Reading the interface between a nanobody and an excisionase-family protein

The target, an excisionase-family DNA binding domain protein from Flavobacteriaceae: MSSKIQVQRICEYCKEEFTAKKTTTKYCSHKCNSRHYKEKVKQAKISKSNEETTHKITLEVEKLNVLEFLTPKQVSVLLSCSIKTVYRNIKKGNIKAINFGERTIRVKRSDIDDLFKM

The starting binder, a nanobody: QVQLQESGGGLVQAGGSLRLSCAASGTNFLFPGMGWYRQAPGKERELVASITLSGRTDYADSVKGRFTISRDNAKNTVYLQMNSLKPEDTAVYYCAVVGLRGGNLPGIQIYWGQGTQVTVSS

Computed backbone of the complex, before any changes:
Amino acid sequence: MSSKIQVQRICEYCKEEFTAKKTTTKYCSHKCNSRHYKEKVKQAKISKSNEETTHKITLEVEKLNVLEFLTPKQVSVLLSCSIKTVYRNIKKGNIKAINFGERTIRVKRSDIDDLFKM
Amino acid sequence: QVQLQESGGGLVQAGGSLRLSCAASGTNFLFPGMGWYRQAPGKERELVASITLSGRTDYADSVKGRFTISRDNAKNTVYLQMNSLKPEDTAVYYCAVVGLRGGNLPGIQIYWGQGTQVTVSS
Repeated sequence: MSSKIQVQRICEYCKEEFTAKKTTTKYCSHKCNSRHYKEKVKQAKISKSNEETTHKITLEVEKLNVLEFLTPKQVSVLLSCSIKTVYRNIKKGNIKAINFGERTIRVKRSDIDDLFKM
Repeated sequence: QVQLQESGGGLVQAGGSLRLSCAASGTNFLFPGMGWYRQAPGKERELVASITLSGRTDYADSVKGRFTISRDNAKNTVYLQMNSLKPEDTAVYYCAVVGLRGGNLPGIQIYWGQGTQVTVSS
């Protein structure tokens, strides 16, 4: 007569109660184990991508720290929005723009910073 | 959905220091504006400090020279270092972050934390 450990555990992926042969068993099935691993890998990839994107934006913002006048593209970096959004809001008058002629549009950086004075 | 987690509040003696933190999660990479407000009993909520993505800061006159706001963009976190604390600094401190809802101005959206109590005893 073999003595087998039989314990009730909660599957870490599907959250269903199941009978395990070990006190350390984490998953009710190989399928749940595989799915949980794939989900962890997916989340790690997303996290790494987000970190890389944040780093690139931070470096771009640091380059803008010395500028008092910004192009619409540079404004889009500071607002965390598309350049199309910047142009739309300039047209609507929500963003004050200085036109130096010949399609040269500039925005005073302080006017952007002032949008977020709460 | 933006979620804000504040920490660092508590009880401290006058002259002491505290460091508040607020981590943002659940959405956008970076917020154009982040800041701290406070509200003492019987008083209106007031801006304490704010910081923009470019690093520009603004402080209430009552805290200038004693408080320092900073942000860590990699952690999507804003900090408030509070030095030389006084009993009048006693309040609930609220983290606030600002972003563009749907990319529209004036559709600026403010997201608030739940607040953390700071109590300065004499």

The site is largely helical, taking in target residues from Asn50 to Val61, from Leu78 to Ile95, and from Arg109 to the terminal Met118. Every structure and every effect on binding here is computed, not measured. Numbering is sequential along each chain, without an antibody scheme. Replaced residues are always the binder's, and the partners they touch are the target's.

Asn28, in CDR1, has no stable partner. Does tyrosine in place of Asn28 damage the interface?

Prediction: No, it likely benefits binding, and this variant becomes the current lead. The ring lies against Asn50, Thr53 and Ile57, and the residue forms a backbone hydrogen bond with Thr54. A broad side chain probably covers helix surface that asparagine leaves bare.

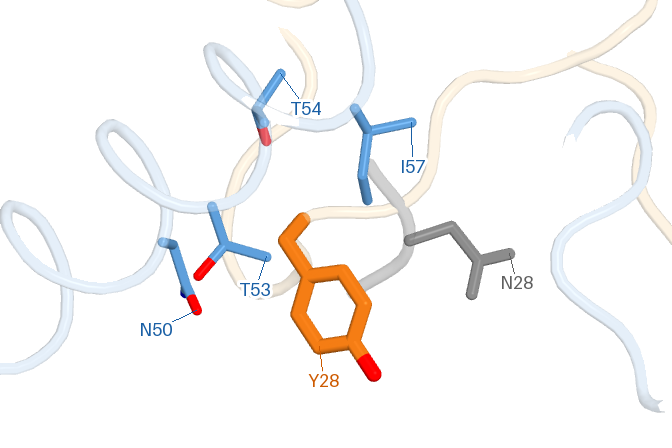
Tyrosine (orange) in place of Asn28 (gray), with target Asn50, Thr53, Thr54 and Ile57 (blue). Here and below, any dashes link polar atoms that lie close in one sampled model; the text goes by what most predictions agree on, which may be fewer bonds.

With Tyr28 resting on that helix, does histidine in place of Tyr28 improve affinity?

Prediction: No, affinity drops, so tyrosine stays. Histidine finds no lasting contact, suggesting that a smaller, more polar ring cannot serve here.

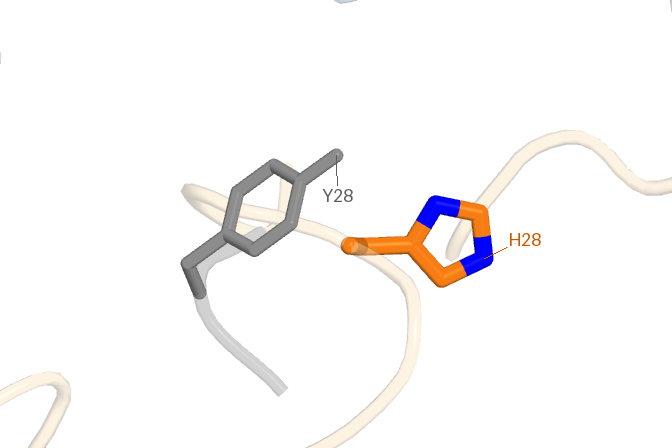
Histidine in place of Tyr28, with no target residue near enough to draw.

Leu53, in CDR2, touches Val61 and Leu78. Where does proline in place of Leu53 stand relative to the current lead?

Prediction: Far behind. No reliable binding arrangement emerges. Proline shortens the hydrophobic reach and constrains the backbone, and either could matter.

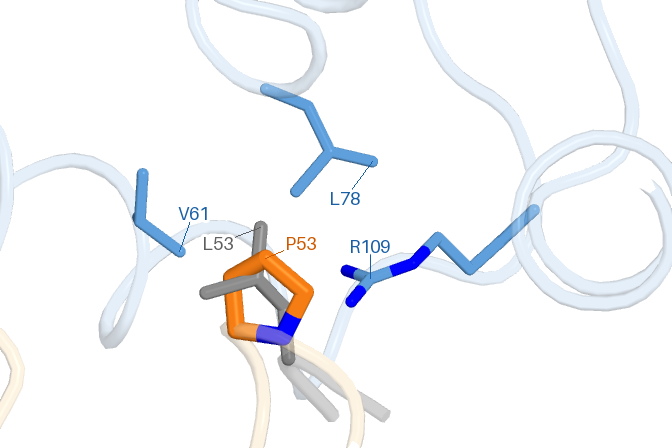
Proline in place of Leu53, near target Val61, Leu78 and Arg109.

Gly103, in CDR3, makes backbone hydrogen bonds with Arg88 and Asn89. Is the target held less tightly with tyrosine in place of Gly103?

Prediction: Yes, less tightly. Tyrosine only grazes Cys81, Thr85, Arg88 and Asn89, and the binder's Tyr28 loses much of its hold. Glycine probably allows a close backbone approach that a ring prevents.

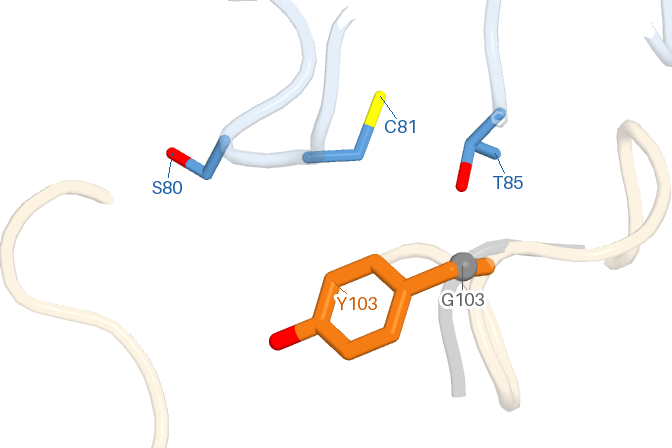
Tyrosine in place of Gly103, near target Ser80, Cys81 and Thr85.

Leu53 meets Val61 and Leu78, while Val98, in CDR3, meets Phe116 and Met118. Do aspartate in place of Leu53 and leucine in place of Val98 tend to improve or spoil binding?

Prediction: They tend to spoil it badly, leaving the binder's placement uncertain. Burying a charge against hydrophobic residues is usually costly, but the two replacements cannot be judged separately.

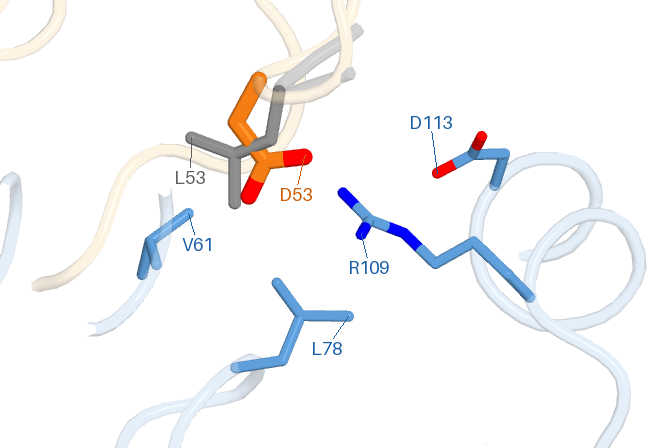
Aspartate in place of Leu53, near target Val61, Leu78, Arg109 and Asp113.

Ile108, in CDR3, rests on Phe116, and Leu53 still has Val61 and Leu78. Tighter or looser binding with phenylalanine in place of Leu53 and alanine in place of Ile108?

Prediction: Looser, with no dependable model of the complex. The ring may crowd its neighbors, or alanine may uncover Phe116.

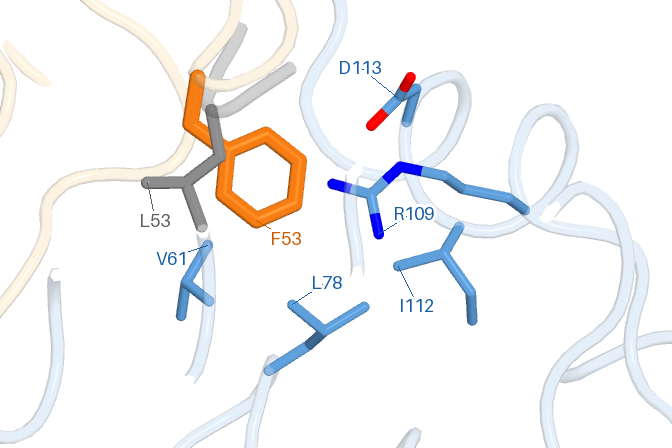
Phenylalanine in place of Leu53, near target Val61, Leu78, Arg109, Ile112 and Asp113.

Leu105, in CDR3, contacts Asn89, Asn94 and Ile95. Does phenylalanine in place of Leu105 harm the interface?

Prediction: No, binding likely benefits, and the replacement joins Tyr28 in the current lead. Phenylalanine keeps Asn89 and Ile95, gives up Asn94, and reaches Leu79 and Leu115. The larger side chain seems to fill this hydrophobic patch more fully.

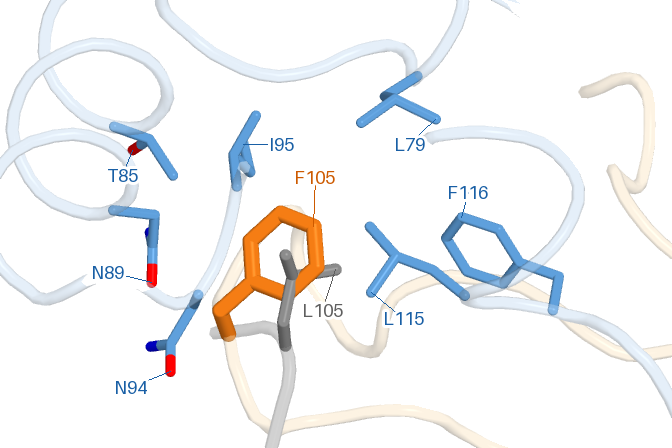
Phenylalanine in place of Leu105, among target Leu79, Asn89, Asn94, Ile95 and Leu115.

Pro32, in CDR1, and Ile108 both lean on Phe116. Do valine in place of Pro32 and leucine in place of Ile108 raise affinity?

Prediction: No, affinity drops sharply, and the binder has no convincing position. Both replacements remain hydrophobic, so shape or loop rigidity may be at issue, though we cannot say at which position.

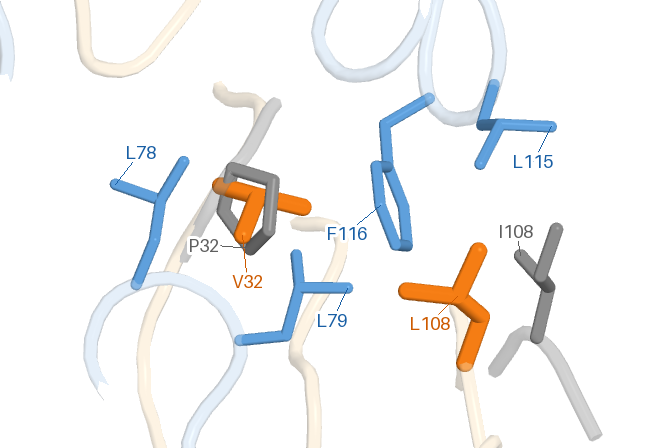
Valine in place of Pro32 and leucine in place of Ile108, near target Leu78, Leu79, Leu115 and Phe116.

Met34, at the end of CDR1, only brushes Met118. Where does valine in place of Met34 stand against the current lead?

Prediction: Far behind, without a trustworthy docking arrangement. So slight a contact does not explain this. The position usually faces the nanobody's core, so methionine may support the loops from within.

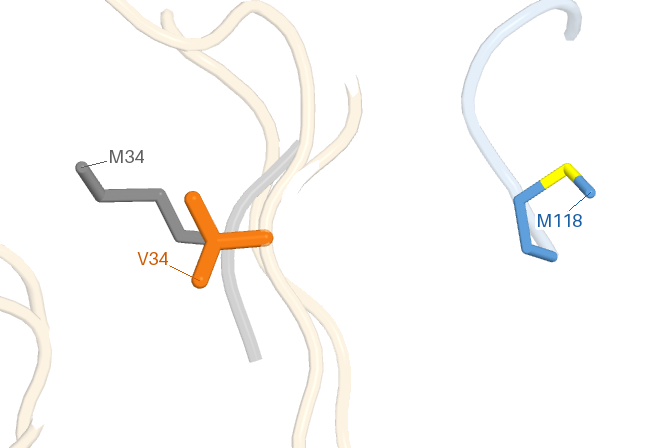
Valine in place of Met34, near target Met118.

Ser50, in CDR2, sits against Met118. Is the target bound less tightly with tyrosine in place of Ser50?

Prediction: Yes, less tightly. Tyrosine meets Phe116 and Lys117 instead, the binder shifts, and its Tyr28 loses Ile57 and the bond to Thr54. The space beside the target's tail probably suits something small.

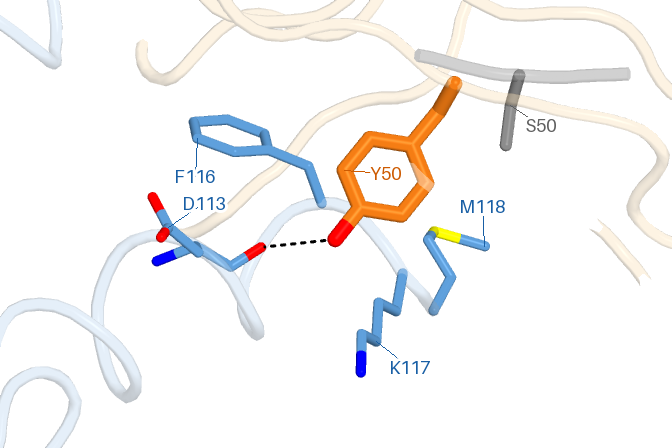
Tyrosine in place of Ser50, near target Asp113, Phe116, Lys117 and Met118.

Return to Ile108 and its partner Phe116. Does arginine in place of Ile108 tend to help or hurt binding?

Prediction: It tends to hurt. Arginine retains Phe116 and adds a hydrogen bond to the Lys117 backbone, but the binder's Tyr28, Leu30 and Leu100 each lose contact elsewhere. The new bond apparently does not repay that disturbance.

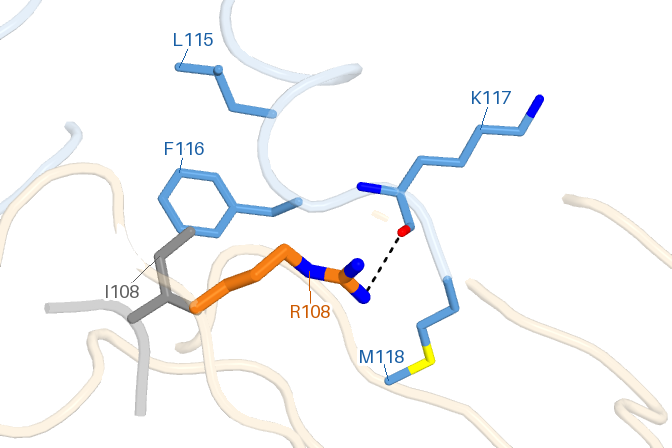
Arginine in place of Ile108, near target Leu115, Phe116, Lys117 and Met118.

In CDR3, Gly99 hardly reaches Phe116, and Ile110 has no regular partner. Tighter or looser with arginine in place of Gly99 and arginine in place of Ile110?

Prediction: Tighter, and both pass into the current lead. Arg99 hydrogen-bonds to the Ser80 backbone, while Arg110 just skims Met118. The long donor side chain at 99 offers a plausible reason, but neither replacement is tested alone.

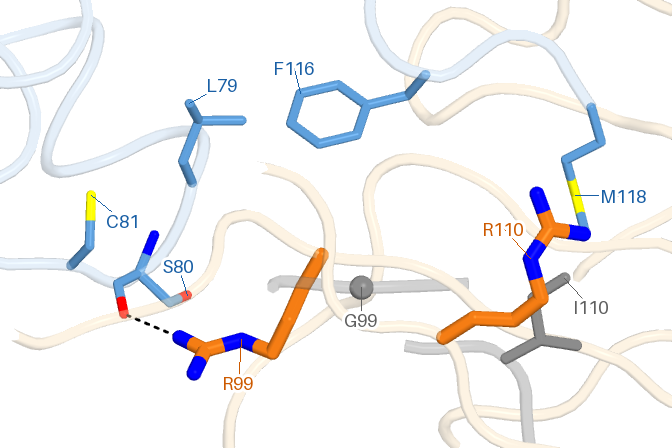
Arginines in place of Gly99 and Ile110, near target Leu79, Ser80, Cys81, Phe116 and Met118.

Pro106, in CDR3, lies against Asn89 and Lys92. Does arginine in place of Pro106 damage the interface?

Prediction: Yes, binding likely suffers greatly. Arginine settles on no partner, and the binder's Arg99 loses its bond to Ser80. Proline may brace the loop, and a positive charge may be unwelcome beside Lys92.

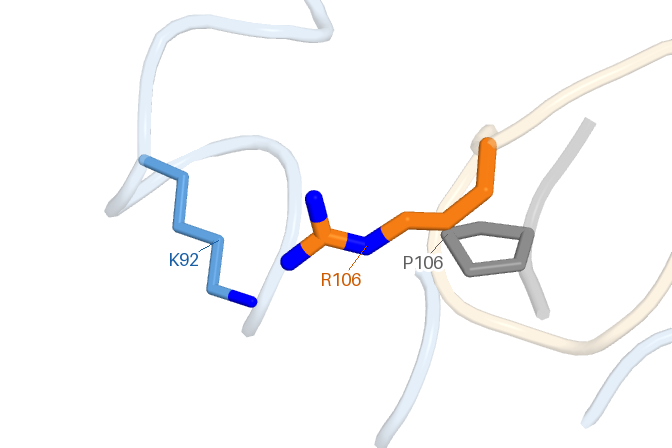
Arginine in place of Pro106, near target Lys92.

Ala96, at the base of CDR3, makes marginal contact with Met118. Does tyrosine in place of Ala96 improve affinity?

Prediction: No, affinity falls steeply. Tyrosine hydrogen-bonds to the Phe116 backbone, but the binder moves and its Tyr28 parts from Thr53, Thr54 and Ile57. Added bulk here probably levers it out of position.

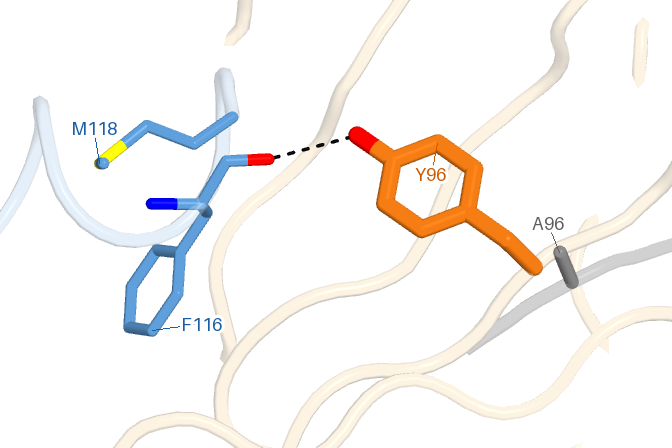
Tyrosine in place of Ala96, near target Phe116 and Met118.

Phe29, in CDR1, lightly touches Thr54, Ile57 and Ser80, and Thr52, in CDR2, rests on Asp113. Where does the variant with tyrosine in place of Phe29 and leucine in place of Thr52 stand?

Prediction: Far behind the current lead. Tyr29 holds no consistent contact, Leu52 stays against Asp113, and the binder's Tyr28 and Leu30 lose partners. A disturbed CDR1 or a greasy side chain beside an acid could be responsible.

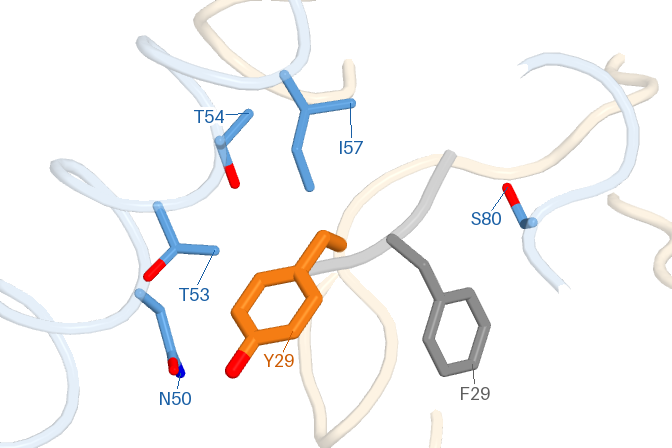
Tyrosine in place of Phe29, near target Asn50, Thr53, Thr54, Ile57 and Ser80.

Val98 sits against Phe116 and Met118. Is binding weaker with tyrosine in place of Val98?

Prediction: Yes, much weaker. Tyrosine keeps both partners, but the binder's Leu100 leaves Thr85 and Asn89, and its Pro106 leaves Lys92. The extra volume may displace the rest of CDR3.

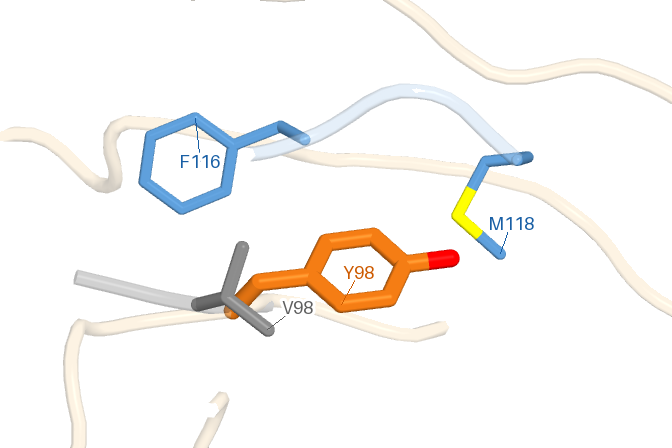
Tyrosine in place of Val98, near target Phe116 and Met118.

Asn104, in CDR3, scarcely meets Arg88. Does tyrosine in place of Asn104 tend to improve or spoil binding?

Prediction: It tends to spoil it severely. Tyrosine finds no firm partner, and the binder's Arg56 loses its salt bridge with Asp114. The local contacts leave the size of this loss unexplained, although asparagine may help the loop turn.

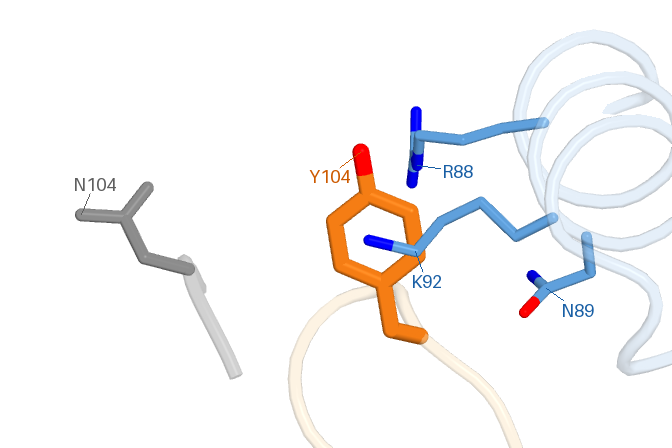
Tyrosine in place of Asn104, near target Arg88, Asn89 and Lys92.

The best design overall carries Tyr28, Arg99, Phe105 and Arg110. It is predicted to bind far better than the starting nanobody, with moderate confidence in the modelled interface.

Its sequence: QVQLQESGGGLVQAGGSLRLSCAASGTYFLFPGMGWYRQAPGKERELVASITLSGRTDYADSVKGRFTISRDNAKNTVYLQMNSLKPEDTAVYYCAVVRLRGGNFPGIQRYWGQGTQVTVSS

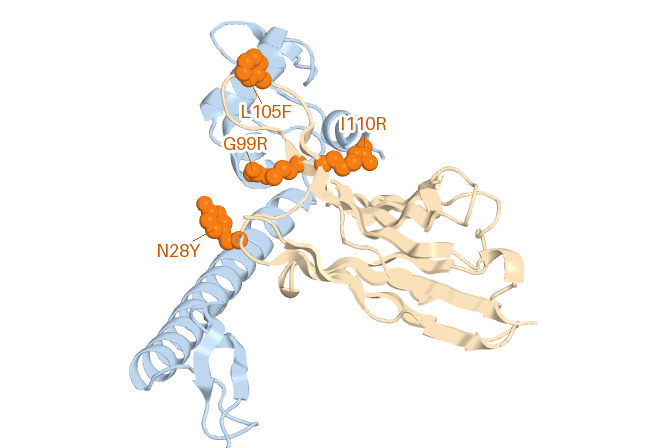
The final complex, with the target pale blue, the binder pale orange and the replaced side chains as orange spheres.

What does this target want from a binder? The predictions favor hydrophobic coverage of its helices: tyrosine at binder position 28 and leucine at 30 along the stretch from Asn50 to Val61, and leucine at 53 against Leu78. The target's Phe116 is a hub, surrounded by the binder's Pro32, Val98, Leu100 and Ile108. Phenylalanine is preferred to leucine at 105, although its contacts do not persist in the final model.

Polar contacts complete the interface. The binder's Ser54 and Arg56 engage target Asp113, with Arg56 also reaching Asp114. Its Arg99, favored together with Arg110, bonds to the Ser80 backbone, and Gly103 and Gly107 bring their backbones to Arg88 and Asn89.

The predictions argue against bulky rings at binder positions 50, 96 and 98, beside the target's tail, and against arginine at 106 or 108. They also favor keeping Met34, Gly103 and Asn104, which may shape the loops. Above all, they discourage buying a new hydrogen bond at the cost of packing elsewhere.